Mutating a nanobody against coenzyme PQQ synthesis protein D

The target was coenzyme PQQ synthesis protein D from Thermoanaerobacterium, or possibly one domain of it. Its site lay where β-strands meet helices.

Target: MRYKKNNYVFIRKENDEEYLLYNSKKNETLLMNDIGYIIFEFAIKYENLDDIIYNVCKFTGDDIDSAKYTIKNFIDELIDKEIIIKVEKYE

Starting nanobody: EVQLVESGGGLVQTGDSLRLSCAASGSISSKASMAWFRQAPGKQRELVARVFSEFLFQYADFAKVRFTISRDTAKQTVYLQMSSLRPEDTAVYYCAVDQNRKTYWGQGTQVTVSS

Computed backbone of the complex, before any changes:
Amino acid sequence: MRYKKNNYVFIRKENDEEYLLYNSKKNETLLMNDIGYIIFEFAIKYENLDDIIYNVCKFTGDDIDSAKYTIKNFIDELIDKEIIIKVEKYE
Amino acid sequence: EVQLVESGGGLVQTGDSLRLSCAASGSISSKASMAWFRQAPGKQRELVARVFSEFLFQYADFAKVRFTISRDTAKQTVYLQMSSLRPEDTAVYYCAVDQNRKTYWGQGTQVTVSS
């Protein structure tokens, strides 16, 4: 399972800890912190949930069993907010 | 079935800081969002800030530099840290929880900022 950023979502780094997300379809601006951005970037980069969780935890130093549901729940939130979409096939 | 109790409001001076708290009773989903709204006399209620998760937030333009929303999920409590307060911040501040397509509101806490 693979994800990509929605084309109408734009992200701007504001500082070392904060990123603005602008959803041009919803005309909605959200603030994402640095760890949220890491989860977002790795969700786009890796091909399945297990690899995403593994690499986020390797980056953060968190224990996988302690953090996996938090990471999964945030990926679900990114999908819910239409920040990322699933990519199942390419034609 | 969710009840919300705000606290921390009061009378302060321009430039002061104030921390609002809102504790929820009842069951709150991990997917719920919690927010602060405010309403000044003669104005419509407006969003101040919302927390969707420990990673994702929303702020009104007037709030994004001076106010910080945070949540303690274990205590089911949302906070609003307000700094550099101005007379135009005078309002009743309301806590809100959104879950299951329903919004629950607190009774509000008055914040008054004097010159």

Residues are numbered sequentially along each chain, without an antibody scheme. All structures and binding effects were computed, and none was measured. The nanobody initially bound through CDR2, positions 52 to 59, which ran along target strand residues L30 to N33 and reached the helices.

Candidate 1. The mutation was F to W at position 52, and predicted binding was greatly weakened relative to the running best, the starting design. F52 had rested against target L30 and K81. Tryptophan may have been too bulky there, but no reliable pose emerged to confirm it.

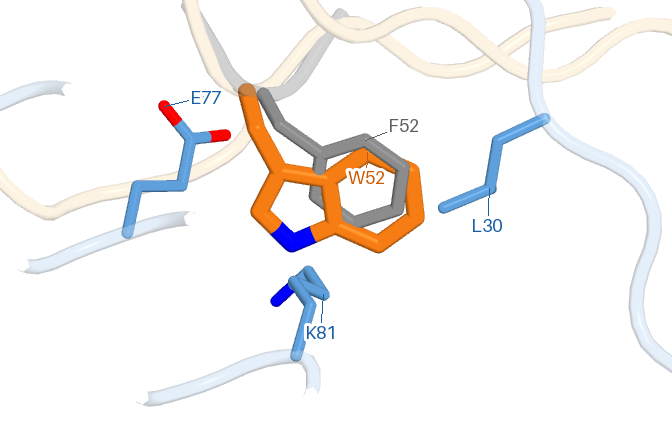
F to W at 52, overlaid on the earlier pose near target L30, E77 and K81, with the old side chain gray, the new orange and target residues blue. Here and below, any dashes link polar atoms that lie close in one sampled model; the description keeps to bonds found in a majority of the models.

Candidate 2. When F to Y at position 55, L to V at 56 and Y to N at 59 were introduced, the modelled complex was far weaker. F55 had nestled among target N33, I35, G36, I39, T70 and F74, a largely nonpolar pocket. L56 had touched target L30, M32, E77 and K81, and Y59 target L31. With the new pose uncertain, no single mutation could be blamed.

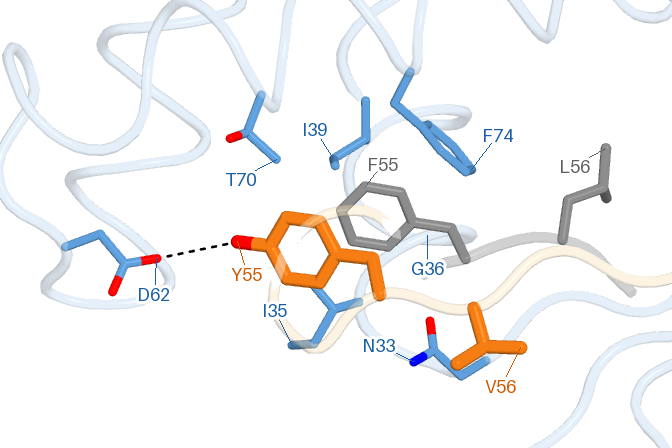
F to Y at 55 and L to V at 56, with target N33, I35, I39 and F74.

Candidate 3. My read on S to G at position 53 with Q to L at 58 was a large predicted loss in affinity. Glycine removed the hydroxyl that had hydrogen-bonded to target E77, while leucine replaced a glutamine lying against target L30. No dependable pose showed which mattered.

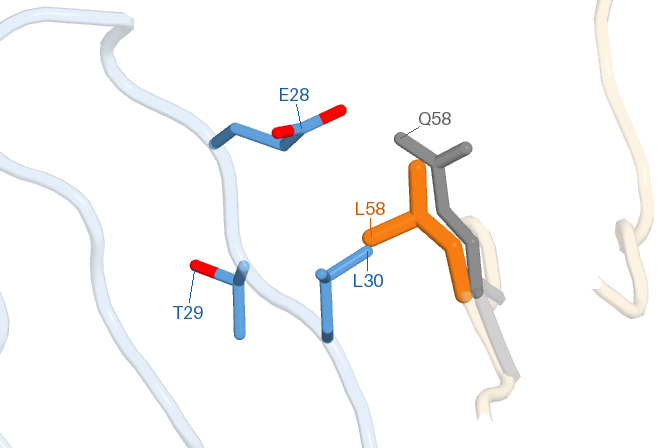
Q to L at 58, overlaid on the earlier pose beside target E28, T29 and L30.

Candidate 4. For K to E at position 31 with S to Y at 53, the computed call was weaker binding. K31, in CDR1, had only grazed target D76, and S53 had bonded to target E77. An added negative charge and a bulky ring might each suit this acidic patch poorly, though the placement was uncertain.

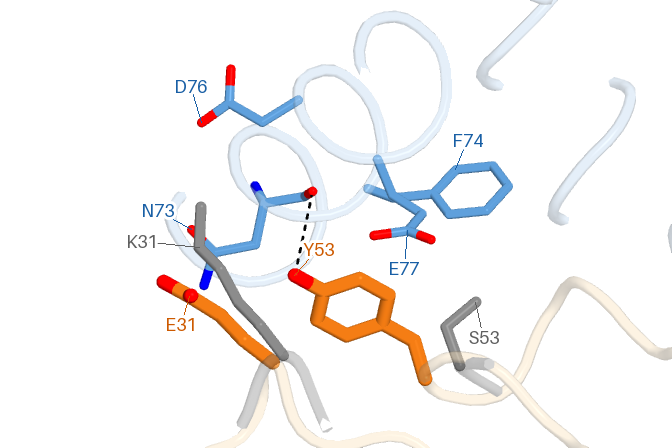
S to Y at 53 and K to E at 31, with target N73, F74, D76 and E77.

Candidate 5. With E to D at position 54 and F to L at 57, the predicted complex was much weaker. The original residues had hydrogen-bonded through their backbones to target N33 and L31, respectively. Such bonds can survive a side-chain swap, so the contacts did not explain the loss, and the model settled on no pose.

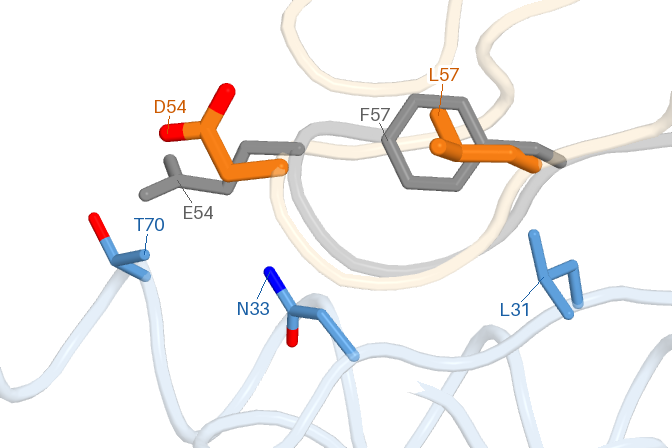
F to L at 57 and E to D at 54, with target L31, N33 and T70.

Candidate 6. S to G at position 30, F to W at 57 and Q to E at 58 read as a probable gain in predicted affinity. W57 kept the backbone bond to target L31 and added packing against target E18, L31, M32 and N33. E58 still lay against target L30, and position 30 had no lasting contact before or after. The broader indole ring plausibly helped, although it was never tested alone. All three mutations entered the running best.

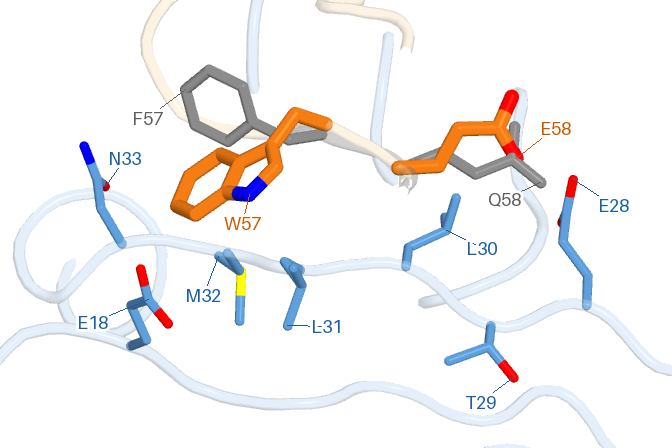
F to W at 57 and Q to E at 58, with target E18 and E28 through N33.

Candidate 7. For S to N at position 53 with N to D at 100, predicted binding improved relative to the running best. Position 53 traded its hydrogen bond to target E77 for packing against target F74. Binder L56 also shifted from E77 to F74, and binder K31 met target N73. Position 100, in CDR3, stayed clear of the target. A better fit against the helix may have been responsible, but neither mutation was isolated. Both were carried forward.

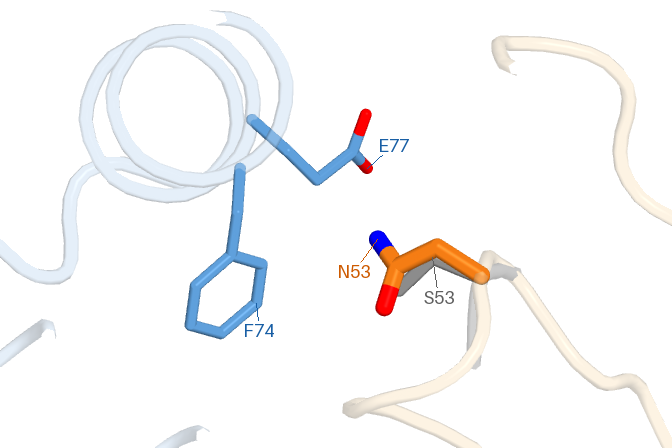
S to N at 53, with target F74 and E77.

Candidate 8. When E to H at position 54 and F to T at 55 were introduced, the modelled complex was much weaker. E54 had made a backbone bond to target N33, and F55 had occupied the pocket. Small, polar threonine probably filled it poorly, but there was no trustworthy pose, and histidine may have contributed.

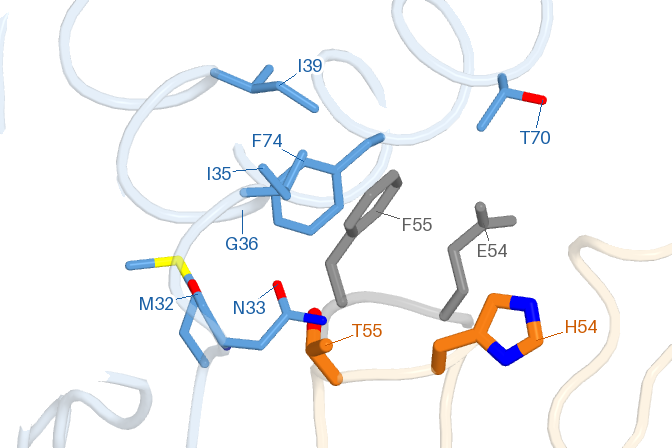
F to T at 55 and E to H at 54, overlaid on the earlier pose near target N33, I35 and F74.

Candidate 9. My read on F to W at position 55 was a steep drop in predicted affinity. The larger aromatic could not be placed reliably, suggesting that the pocket lined by target I35, G36, I39 and F74 demanded a particular shape as well as hydrophobicity.

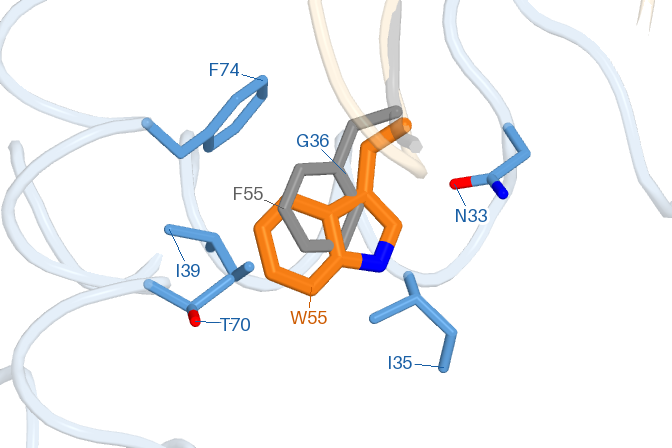
F to W at 55, with target N33, I35, G36, I39, T70 and F74.

Candidate 10. The mutation was F to Y at position 52, and computed binding was essentially unchanged. Tyrosine kept the packing against target K81 and added a hydrogen bond to it, but lost target L30, while binder L56 lost K81. Gains and losses perhaps cancelled. The running best retained F52.

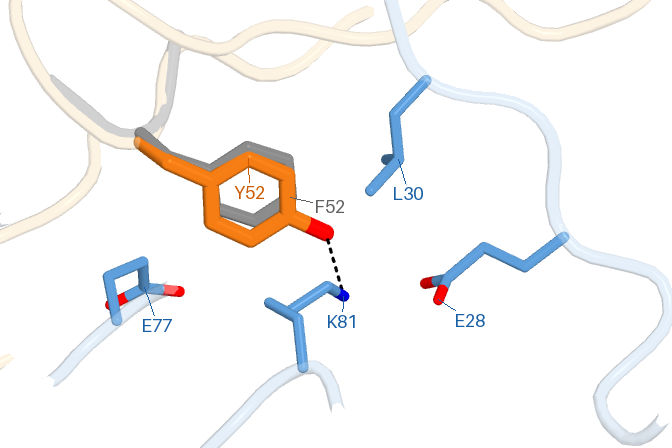
F to Y at 52, with target E28, L30, E77 and K81.

Candidate 11. When R to G at position 101 was introduced, the predicted complex was tighter. Neither residue held a persistent contact with the target, so the interface offered no explanation. An indirect effect of CDR3 shape or charge was possible. G101 joined the running best.

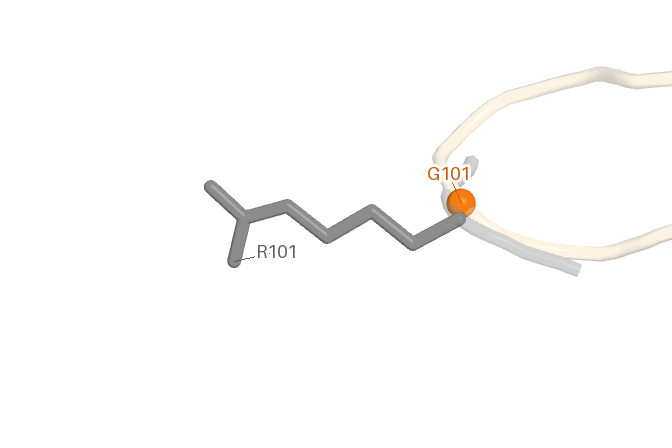
R to G at 101, with no target residue close enough to draw.

Candidate 12. F to Y at position 55, L to I at 56 and Y to K at 59 read as a large loss in modelled affinity. Y55 kept the backbone bond to target N33 and most pocket contacts. I56 retained target M32 and F74 but lost L30 and K81. K59 left target L31, and binder E58 left target L30. Thinner packing along the strand, a hydroxyl in a nonpolar pocket, or both could have been the cause.

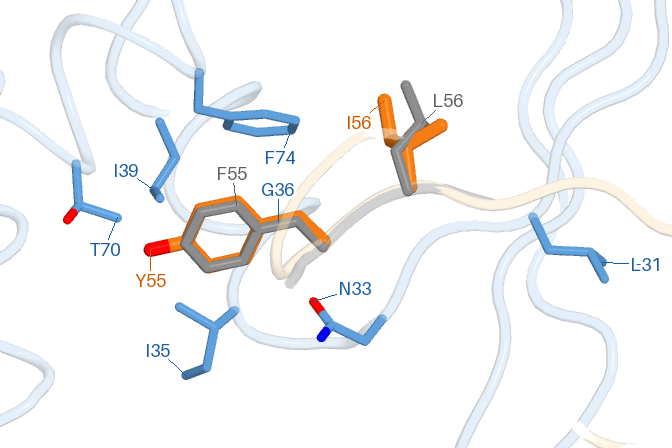
F to Y at 55 and L to I at 56, with target L31, N33, I35 and F74.

Candidate 13. For F to S at position 52, E to R at 54 and L to I at 56, predicted binding was sharply weakened. Serine removed the ring that had covered target L30 and K81, isoleucine reshaped the other side chain touching both, and arginine reversed a charge beside target N33. Without a credible pose, these effects could not be separated.

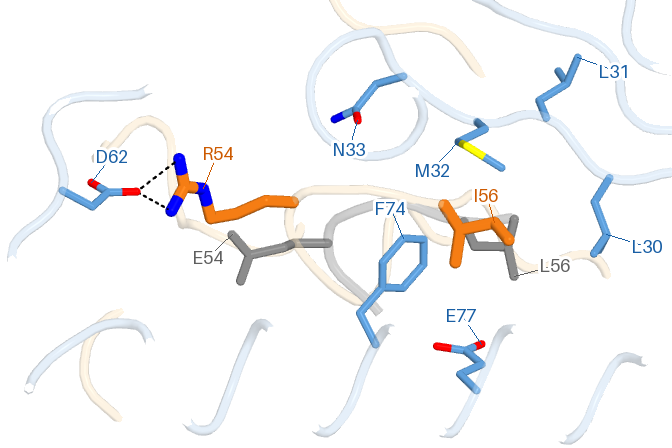
L to I at 56 and E to R at 54, with target L30 through N33, F74 and E77.

Candidate 14. With F to L at position 52 and L to E at 56, the computed complex was far weaker. L56 had sat among target L30, M32, F74 and K81, where burying a carboxylate would likely be costly. Leucine also offered L30 and K81 less surface than F52 had. The binding mode was unresolved.

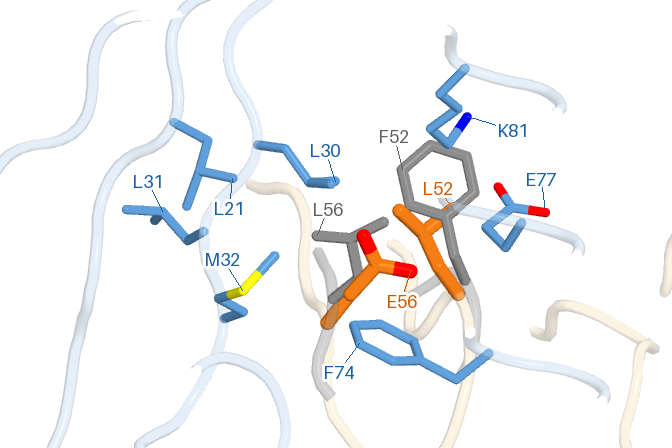
L to E at 56 and F to L at 52, with target L30, M32, F74 and K81.

Candidate 15. My read on F to S at position 55 was a major loss in predicted affinity. No convincing pose remained, and serine presumably left the pocket around target I35, I39 and F74 empty. Smaller and larger side chains had now each fared badly as lone mutations here.

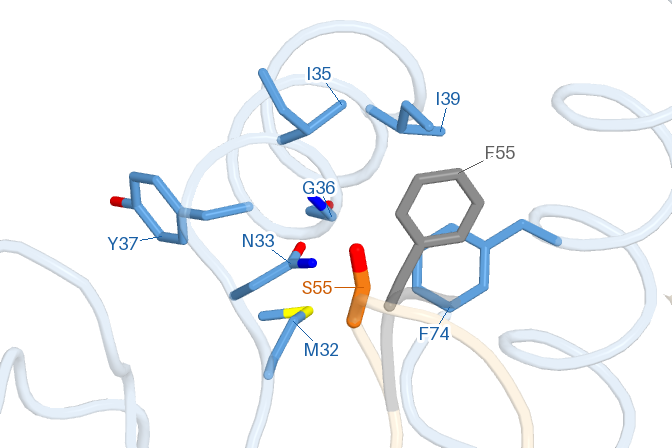
F to S at 55, overlaid on the earlier pose near target I35, G36, I39 and F74.

Candidate 16. For F to Q at position 55 with E to R at 58, the predicted call was greatly weakened binding. E58 had touched target L30 and lain near the like-charged target E28, so arginine might have relieved a repulsion. Any benefit was probably overwhelmed by replacing the pocket's ring with a polar amide, though the pose was too uncertain to tell.

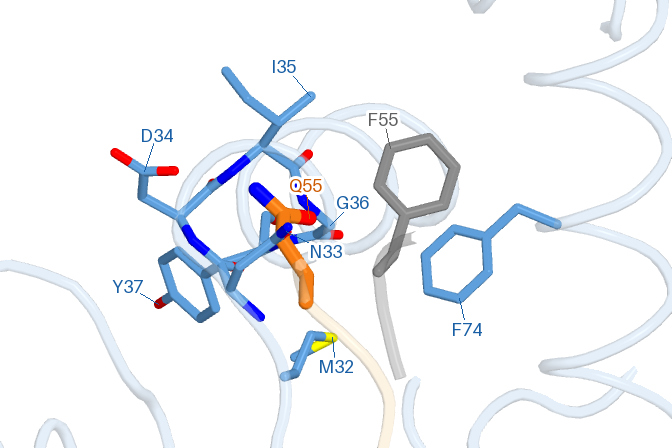
F to Q at 55, overlaid on the earlier pose near target N33, I35, G36 and F74.

The overall best was candidate 11, with a confidently modelled interface and predicted binding far better than at the start. It carried S to G at position 30, S to N at 53, F to W at 57, Q to E at 58, N to D at 100 and R to G at 101.

Final nanobody: EVQLVESGGGLVQTGDSLRLSCAASGSISGKASMAWFRQAPGKQRELVARVFNEFLWEYADFAKVRFTISRDTAKQTVYLQMSSLRPEDTAVYYCAVDQDGKTYWGQGTQVTVSS

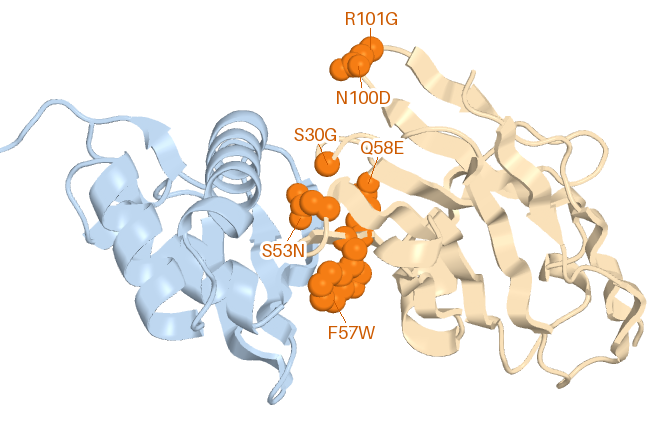
The whole final complex, with the target pale blue, the binder pale orange and side chains differing from the start as orange spheres.

For this target, the predictions favored a CDR2 whose backbone bonded to target N33 at positions 54 and 55 and to target L31 at 57. They favored phenylalanine at 55 in the nonpolar pocket, and phenylalanine or tyrosine at 52 beside target K81. On evidence from combined mutations only, they also favored leucine at 56 between strand and helix, tryptophan at 57 across the strand, asparagine at 53 against target F74, and tyrosine at 59 against target L31. Glutamates at 54 and 58 were retained, without evidence that their charges helped, and glycine at 101 was preferred for reasons unknown.

The predictions argued most directly against tryptophan at 52 and tryptophan or serine at 55. More broadly, every candidate that replaced F55 or L56 was predicted to bind far more weakly, even with closely related side chains.